Side-chain changes in a minibinder against an anti-sigma factor antagonist

The target, an anti-sigma factor antagonist from Acidobacteriota: MLDIKERQTGDVTILDLEGSIIMGGGSARLRETVRRLIGQDRKNVVLNLADVKYIDSSGVGELVSSSVALGRASGYLKLLNLHGKVEEVLTLSSLLPFFELYEGESGKAKSDN

The starting binder, of 80 residues: MSRLERFLEKNRDLLEEVIRKLKLSKDPKAKFRAEALEVFLDVVESDPDNDELTEILERMLKVHRKEVEKEAKKKKKKKQ

Structure prediction before any mutation:
């Protein structure tokens, strides 16, 4: 289950995510939210991952797909507070360098190469 | 011919071999890497003209190939 709370700061939409980005729920909810924002011409998106507990391969695919979709709309997807299990999963999948990381608050270690 | 088509012509067999070896590993991290690579390949194939996605797939293959090679090297040392 994934809860998404929306905040707007200037021309940046921050999505505060809580729960899990997995097949059958969280991935679909994230996709729907991002596509709606693009349709509203809100294409600069930051995902706040502070409260995301788990992500599976479907969730990783959705992060990439959402980043691509936002880029095609001339916006971006950035990750805030990447840490813990989500950081490990992105590192294991070799996709961590694909993402631009936002350092709005004190984050912990990024990728360990 | 797209960048993706050129990459797959040259690397489809290697990509499939890397995925297969990762799936055969008893390390759950390796199995996840195989799954992630498969899912990402589907994403790239759904947008085949996106050269940035193809470049990422190329990097993933290089990294995951190295991980497969590291695992093989560990098994050799364990036999010593």
């Amino acid at each position: 289950m994934l809860d998404i709370k929306e905040r707007q700061t200037g021309d940046v939409t921050i999505l505060d995510l809580e729960g899990s980005i997995i097949m059958g729920g969280g991935s679909a909810r994230l996709r729907e939210t991002v596509r709606r924002l693009i349709g509203q011409d809100r294409k600069n998106v930051v995902l706040n991952l502070a409260d995301v507990k788990y992500i599976d391969s479907s969730g990783v695919g959705e992060l990439v797909s959402s980043s691509v979709a936002l880029g095609r709309a001339s916006g971006y997807l950035k990750l805030l507070n990447l840490h813990g299990k989500v950081e490990e999963v992105l590192t294991l999948s070799s996709l961590l360098p694909f993402f631009e990381l936002y350092e709005g608050e004190s984050g912990k270690a990024k990728s360990d190469n | 011919m797209s960048r993706l088509e050129r990459f797959l012509e040259k690397n489809r067999d290697l990509l499939e071999e890397v995925i297969r070896k990762l799936k055969l590993s008893k390390d759950p991290k390796a199995k996840f890497r195989a799954e992630a690579l498969e899912v990402f390949l589907d994403v790239v194939e759904s947008d085949p003209d996106n050269d940035e996605l193809t470049e990422i797939l190329e990097r993933m293959l290089k990294v995951h190939r190295k991980e497969v090679e590291k695992e093989a090297k560990k098994k050799k040392k364990k036999k010593q």

The site is a largely helical surface of the target, where hydrophobic Val60, Val64, Val68, Val89, Leu92, Leu95 and Phe98 lie among serines and charged residues. The binder meets it with helices 2 and 3 and the loop between them. All structures and binding effects are computed, not measured, and may be mistaken. Each candidate is compared with its parent, the best design up to that point. Residues are the binder's unless assigned to the target.

1. Phe32 changes to Leu, Ala36 to Val and Val43 to Ile, all in helix 2. Phe32 lies against target Asp56, Ser57 and Val89, Ala36 meets target Ser93, and Val43 grazes target Gly61, Val64 and Ser65. The prediction is a large affinity gain, and this candidate becomes the parent. Leu32 keeps only target Val89, Val36 adds target Ser57 and Val60, and Ile43 settles against target Gly61 and Val64. Redistributing hydrophobic bulk probably improves the fit, though no single change can be credited.

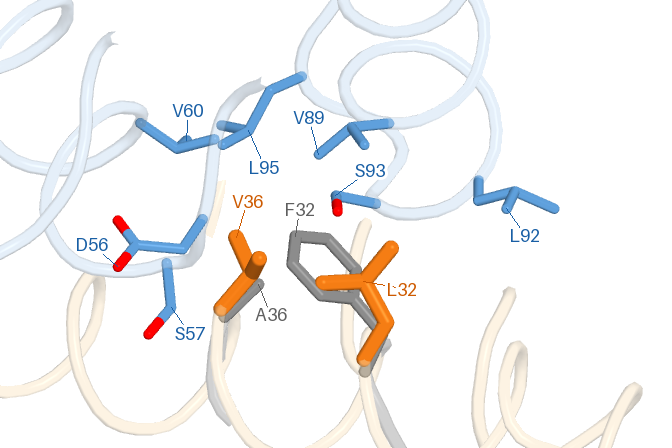
Phe32 to Leu and Ala36 to Val near target Ser57, Val60, Val89 and Ser93, with old side chains gray, new ones orange and target residues blue. In every panel, a dashed line is a polar contact in that particular model; the text goes by what most predictions agree on, which may be fewer bonds.

2. Phe40, which contacts target Val64 and Leu95, changes to Ile, and Ile43, on target Gly61 and Val64, to Phe. Together they are a predicted setback for binding. Ile40 loses target Leu95, Phe43 trades target Val64 for Ser65, and Val36 and Leu53 lose target Val60 and Phe98, respectively. Moving the ring along the helix seems to disrupt hydrophobic packing.

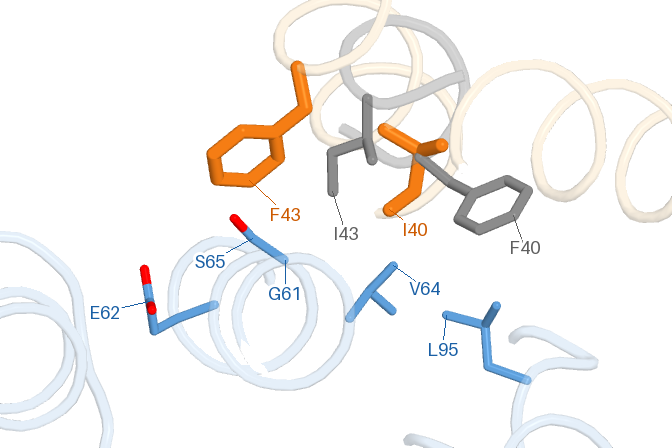
Ile43 to Phe and Phe40 to Ile, with target Gly61, Val64, Ser65 and Leu95.

3. Arg33 changes to Asp, Glu35 to Asn and Val36 to Met. Arg33 rests on target Leu92 and hydrogen-bonds to its backbone, Glu35 brushes target Ser57, and Val36 contacts target Ser57, Val60 and Ser93. Predicted engagement fades sharply. The complex cannot be modelled reliably, so contacts offer no explanation, although Asp lacks the reach and donor groups of Arg.

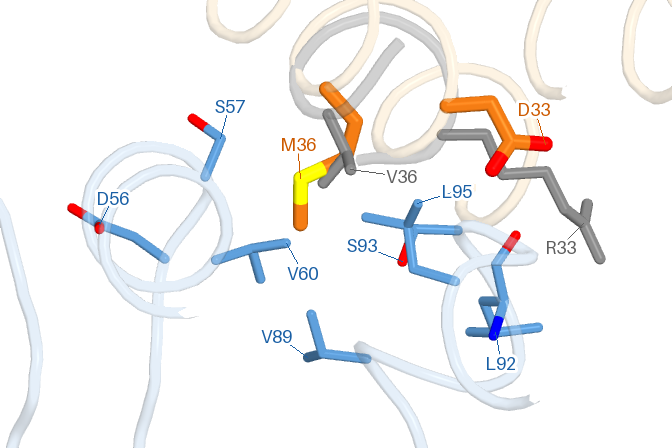
Val36 to Met and Arg33 to Asp, with target Ser57, Val60, Leu92 and Ser93.

4. Loop residue Asp47, salt-bridged to target Arg72, changes to Glu, and His64, on target Ser93 from helix 3, to Trp. The pair impairs modelled binding. Glu47 keeps the bridge and gains target Val68, and Trp64 stays on target Ser93, but Arg33 loses its packing with target Leu92. The bulky indole may disturb that region.

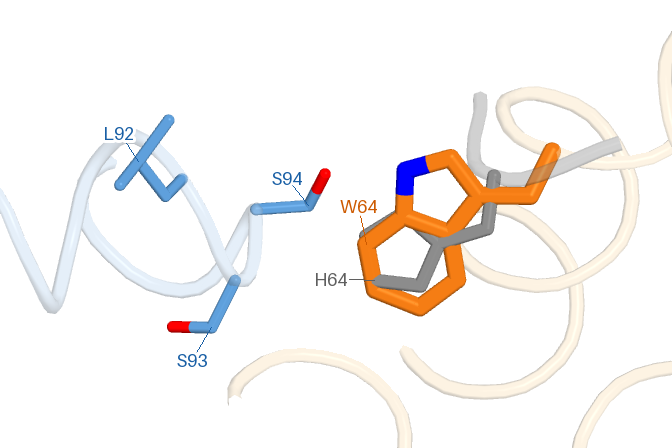
His64 to Trp, with target Leu92, Ser93 and Ser94.

5. Arg33, with its backbone hydrogen bond to target Leu92, changes to Lys, and Asp47, paired with target Arg72, to His. This candidate is a stronger predicted binder and becomes the parent. Both polar interactions disappear, while Lys33 lies along target Leu92 and His47 against target Val68. A ring covering that valine may be worth more than a salt bridge, which must compete with water.

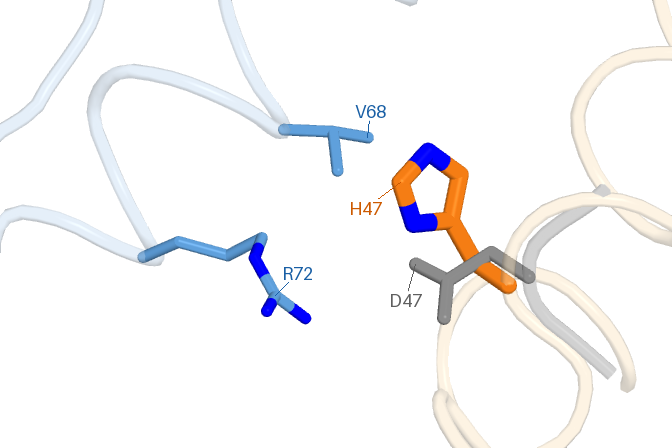
Asp47 to His, with target Val68 and Arg72.

6. Val39, on target Ser57 from helix 2, changes to Ile, and His47, on target Val68, to Asn. The calculation flags an affinity loss. Ile39 keeps its partner, while Asn47 leaves target Val68 and hydrogen-bonds to target Arg72. Lys29 gains a salt bridge to target Glu88, and Leu32 and Glu35 engage target Ser57. These additions apparently fail to offset uncovering the valine.

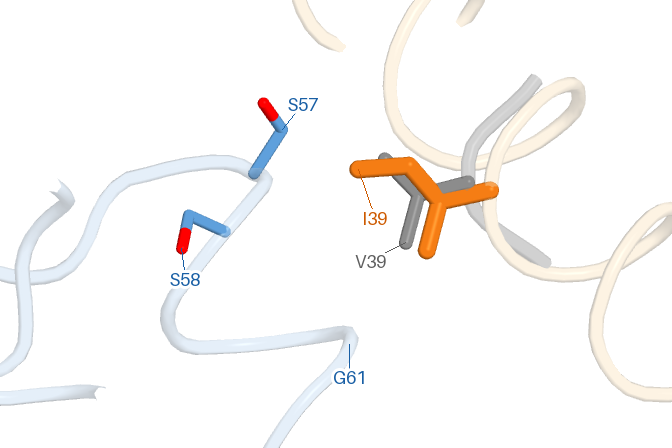
Val39 to Ile, with target Ser57, Ser58 and Gly61.

7. Glu52 changes to Lys and Ile56 to Thr, both in helix 3 against target Phe98. The pair is a predicted improvement, and the candidate becomes the parent. Both residues keep that contact, Lys52 adds a hydrogen bond to the backbone of target Phe98, and Met60 gains target Ser94. The new bond could help, or the smaller Thr could let the helix seat better.

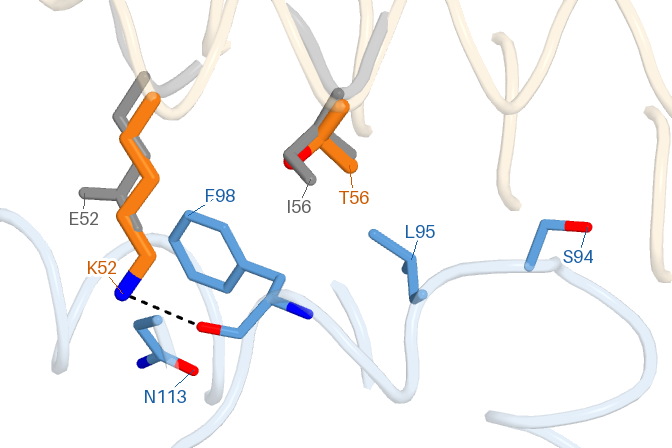
Ile56 to Thr and Glu52 to Lys, with target Ser94, Leu95 and Phe98.

8. Val39, beside target Ser57, changes to Ile, and Lys52, hydrogen-bonded to target Phe98, returns to Glu. Modelled engagement remains steady, so the parent stands. Ile39 retains its contact, and Glu52 touches target Phe98 without the bond. Unless Ile39 compensates, this points to Thr56 as the more useful change in candidate 7.

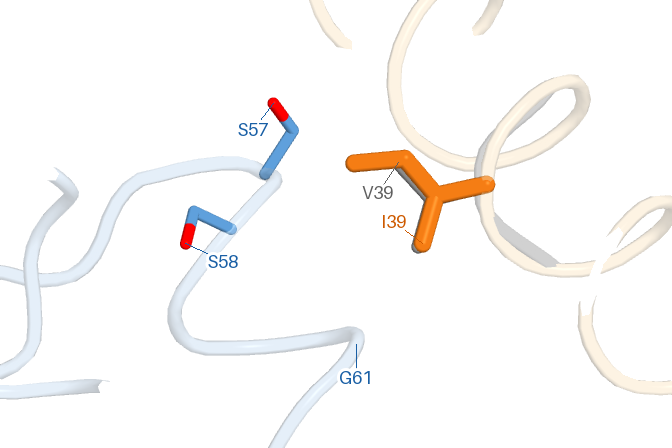
Val39 to Ile beside target Ser57, Ser58 and Gly61.

9. Val39, on target Ser57, changes to Ile, while Val44 in helix 2 and Lys73 in helix 3, neither in lasting contact with the target, change to Ala. Predicted binding is essentially unaltered. Both alanines stay clear, Ile39 keeps its partner, and Glu35 gains a hydrogen bond to target Ser57 without evident benefit.

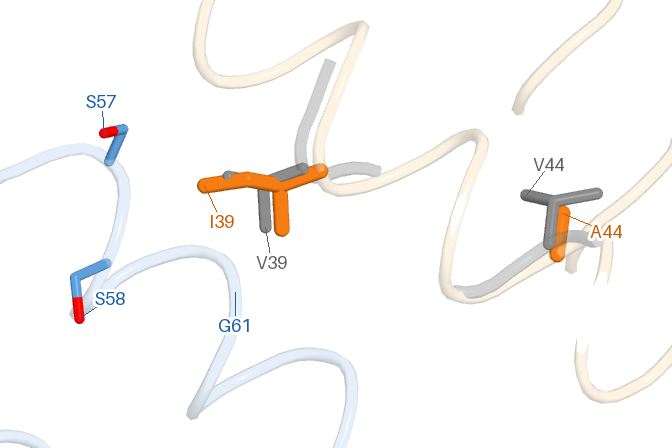
Val39 to Ile and Val44 to Ala, with target Ser57, Ser58 and Gly61.

10. In helix 3, Val63, now only skimming target Ser94, changes to Ile, and Lys75, outside the interface, to Glu. The candidate matches the parent in predicted binding. His64 gains a hydrogen bond to the backbone of target Ser93, but Ile63 remains marginal and Glu75 free, so probably little extra surface is buried.

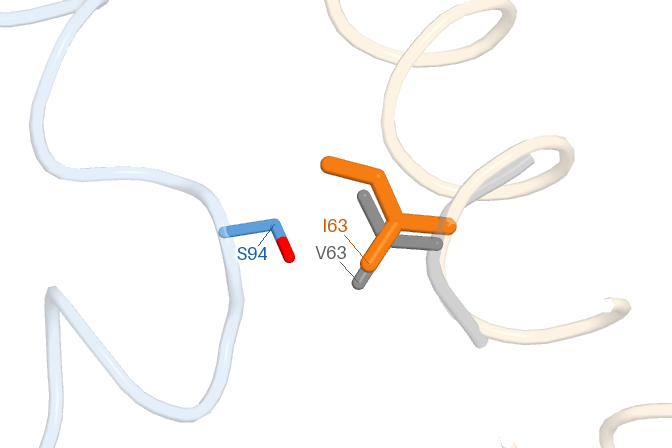
Val63 to Ile, with target Ser94.

11. Glu5 in helix 1 changes to Asp and Glu69 in helix 3 to Lys; neither has a stable target partner. No affinity shift is predicted. The replacements also stay off the target, which likely explains why even a charge reversal is tolerated.

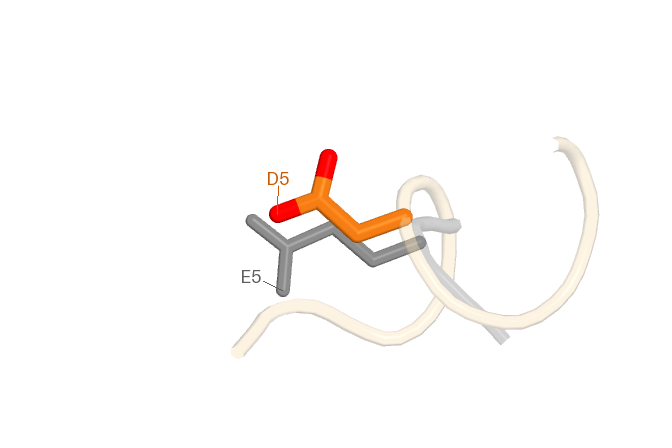
Glu5 to Asp, with no target residue near enough to draw.

12. Lys31, off the interface in helix 2, changes to Arg, and Val39, on target Ser57, to Ile. The pair is computed to be neutral for binding. Arg31 finds no partner, while Ile39 stays on target Ser57 and Glu35 hydrogen-bonds to it. The extra carbon of Ile apparently has nothing further to cover.

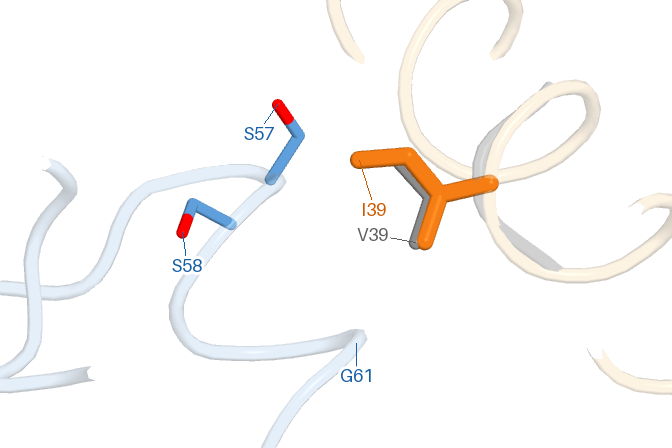
Val39 to Ile near target Ser57, Ser58 and Gly61.

13. Leu14 in helix 1 changes to Lys and Lys62 in helix 3 to Arg, both at positions without persistent target contact. Predicted engagement holds level. Neither replacement engages the target, and a new hydrogen bond from His47 to target Arg72 brings no apparent advantage.

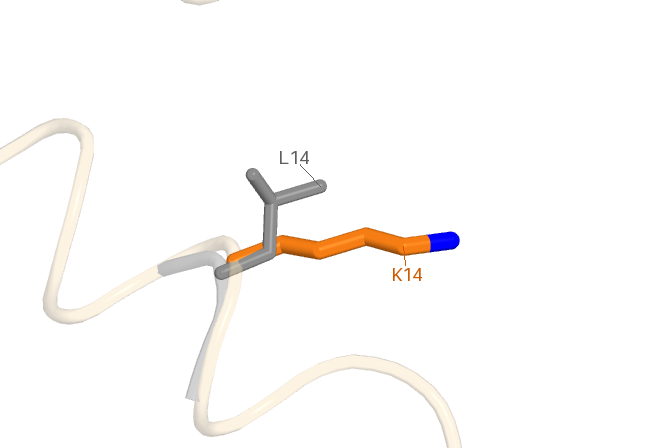
Leu14 to Lys, with no target residue in drawing range.

14. His47, on target Val68, changes to Ser, and Leu53, on target Val68 and Phe98 from helix 3, to Lys. The changes impair predicted binding. Both replacements only graze those partners, and Val39 and Met60 lose target Ser57 and Leu95, respectively. Gains elsewhere, including Phe40 on target Phe98, seem unable to make up for exposing this hydrophobic patch.

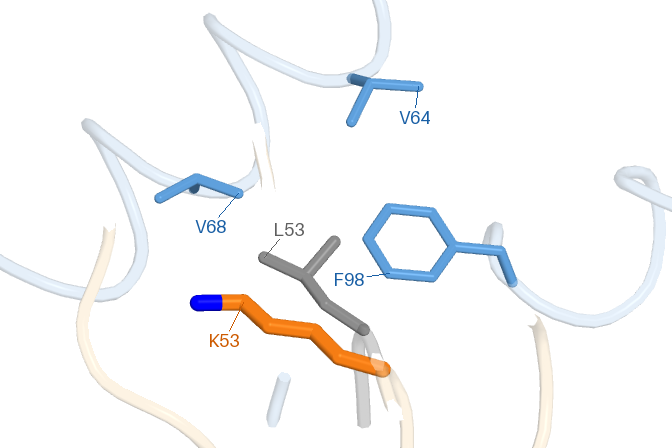
Leu53 to Lys, with target Val64, Val68 and Phe98.

15. Lys33, along target Leu92, returns to Arg, and His64, on target Ser93, changes to Asn. The modelled binding is about that of the parent. Arg33 recovers its backbone hydrogen bond and Leu32 gains target Leu92, while Asn64 disengages and Val36 and Met60 lose target Val60 and Ser94, respectively. Either these effects cancel or each is minor.

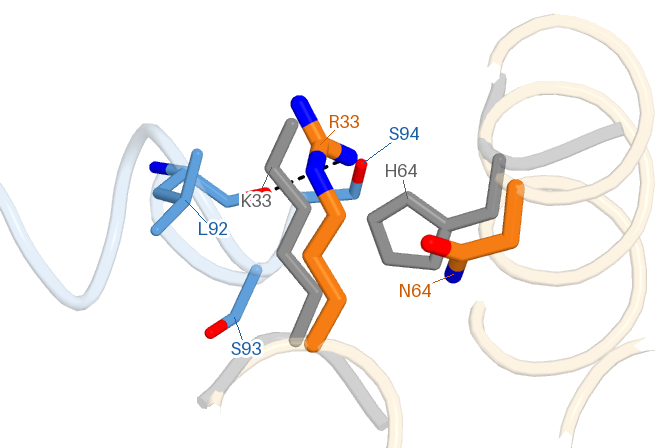
Lys33 to Arg and His64 to Asn, with target Leu92, Ser93 and Ser94.

16. Lys33, on target Leu92, changes to Leu, and Val36, among target Ser57, Val60 and Ser93, to Met. An affinity loss is predicted. Leu33 shifts to target Ser93, Met36 adds target Val89, and Met60 loses target Ser94. Leu may be too short to cover target Leu92, or Met too large for its space; both also differ from the parent at positions altered in candidate 3.

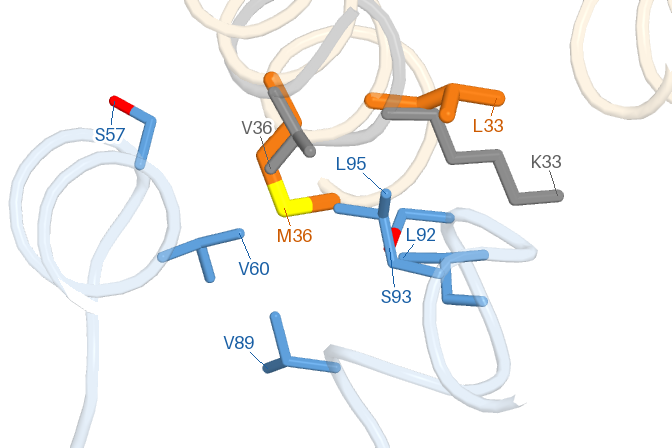
Val36 to Met and Lys33 to Leu, with target Val60, Val89, Leu92 and Ser93.

17. Val39, on target Ser57, and Val63, brushing target Ser94, both change to Ile. The result is neutral for predicted binding. Their contacts persist, and Glu35 again hydrogen-bonds to target Ser57. The repeated neutrality of Ile39 suggests that Asn47 caused the loss in candidate 6.

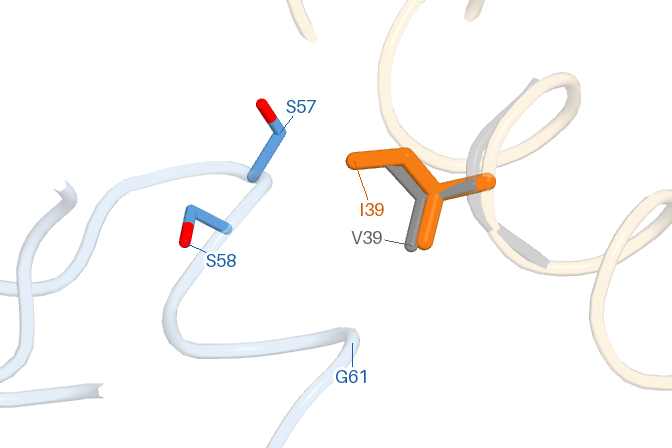
Val39 to Ile, shown with target Ser57, Ser58 and Gly61.

18. Met60, against target Ser94 and Leu95, changes to Tyr, and His64, on target Ser93, to Trp. Predicted engagement falls steeply. Tyr60 moves to target Ser93, abandoning target Leu95, and Trp64 only skims target Leu92 and Ser94. Large rings one helical turn apart probably cannot fit where flexible Met and the smaller His do.

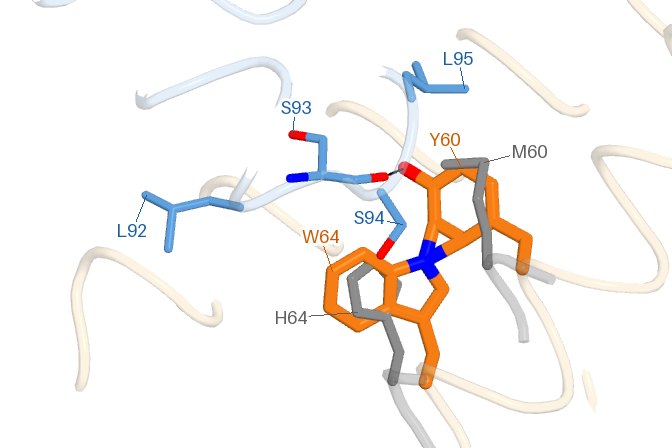
Met60 to Tyr and His64 to Trp, with target Leu92, Ser93, Ser94 and Leu95.

The best design overall is candidate 7, which carries Leu32, Lys33, Val36, Ile43, His47, Lys52 and Thr56. Its interface is modelled with confidence, and its predicted binding is far better than that of the starting binder.

Final sequence: MSRLERFLEKNRDLLEEVIRKLKLSKDPKAKLKAEVLEVFLDIVESHPDNDKLTETLERMLKVHRKEVEKEAKKKKKKKQ

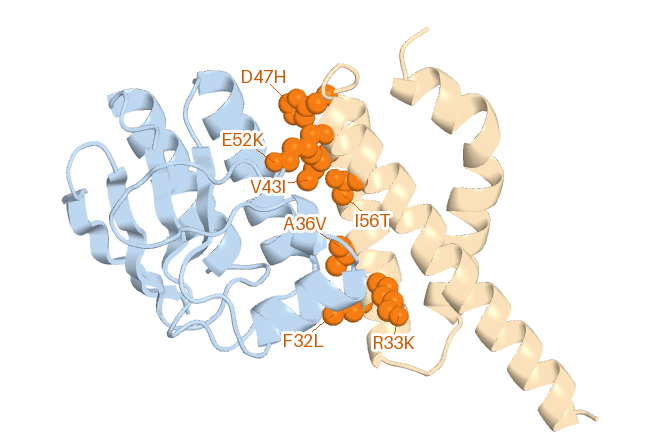
The final complex, with the target pale blue, the binder pale orange and side chains that differ from the start as orange spheres.

For this target, the predictions favor closely fitted hydrophobic packing over added polar bonds. On helix 2, they favor Leu32 on target Val89, compact Val36 by target Val60, aromatic Phe40 across target Val64 and Leu95, and Ile43 by target Gly61. Position 33 suits a long basic side chain along target Leu92, which Lys29 also contacts while pairing with target Glu88. His47 and Leu53 cover target Val68, Leu53 and small Thr56 meet target Phe98, and flexible Met60 reaches target Leu95. Positions 39 and 63 accept Val or Ile, and position 52 appears to accept either charge.

The predictions disfavor, always from changes tested in combination, moving the ring from position 40 to 43, Asp or Leu at 33, Met at 36, Asn or Ser at 47, Lys at 53, and large aromatics at 60 and 64.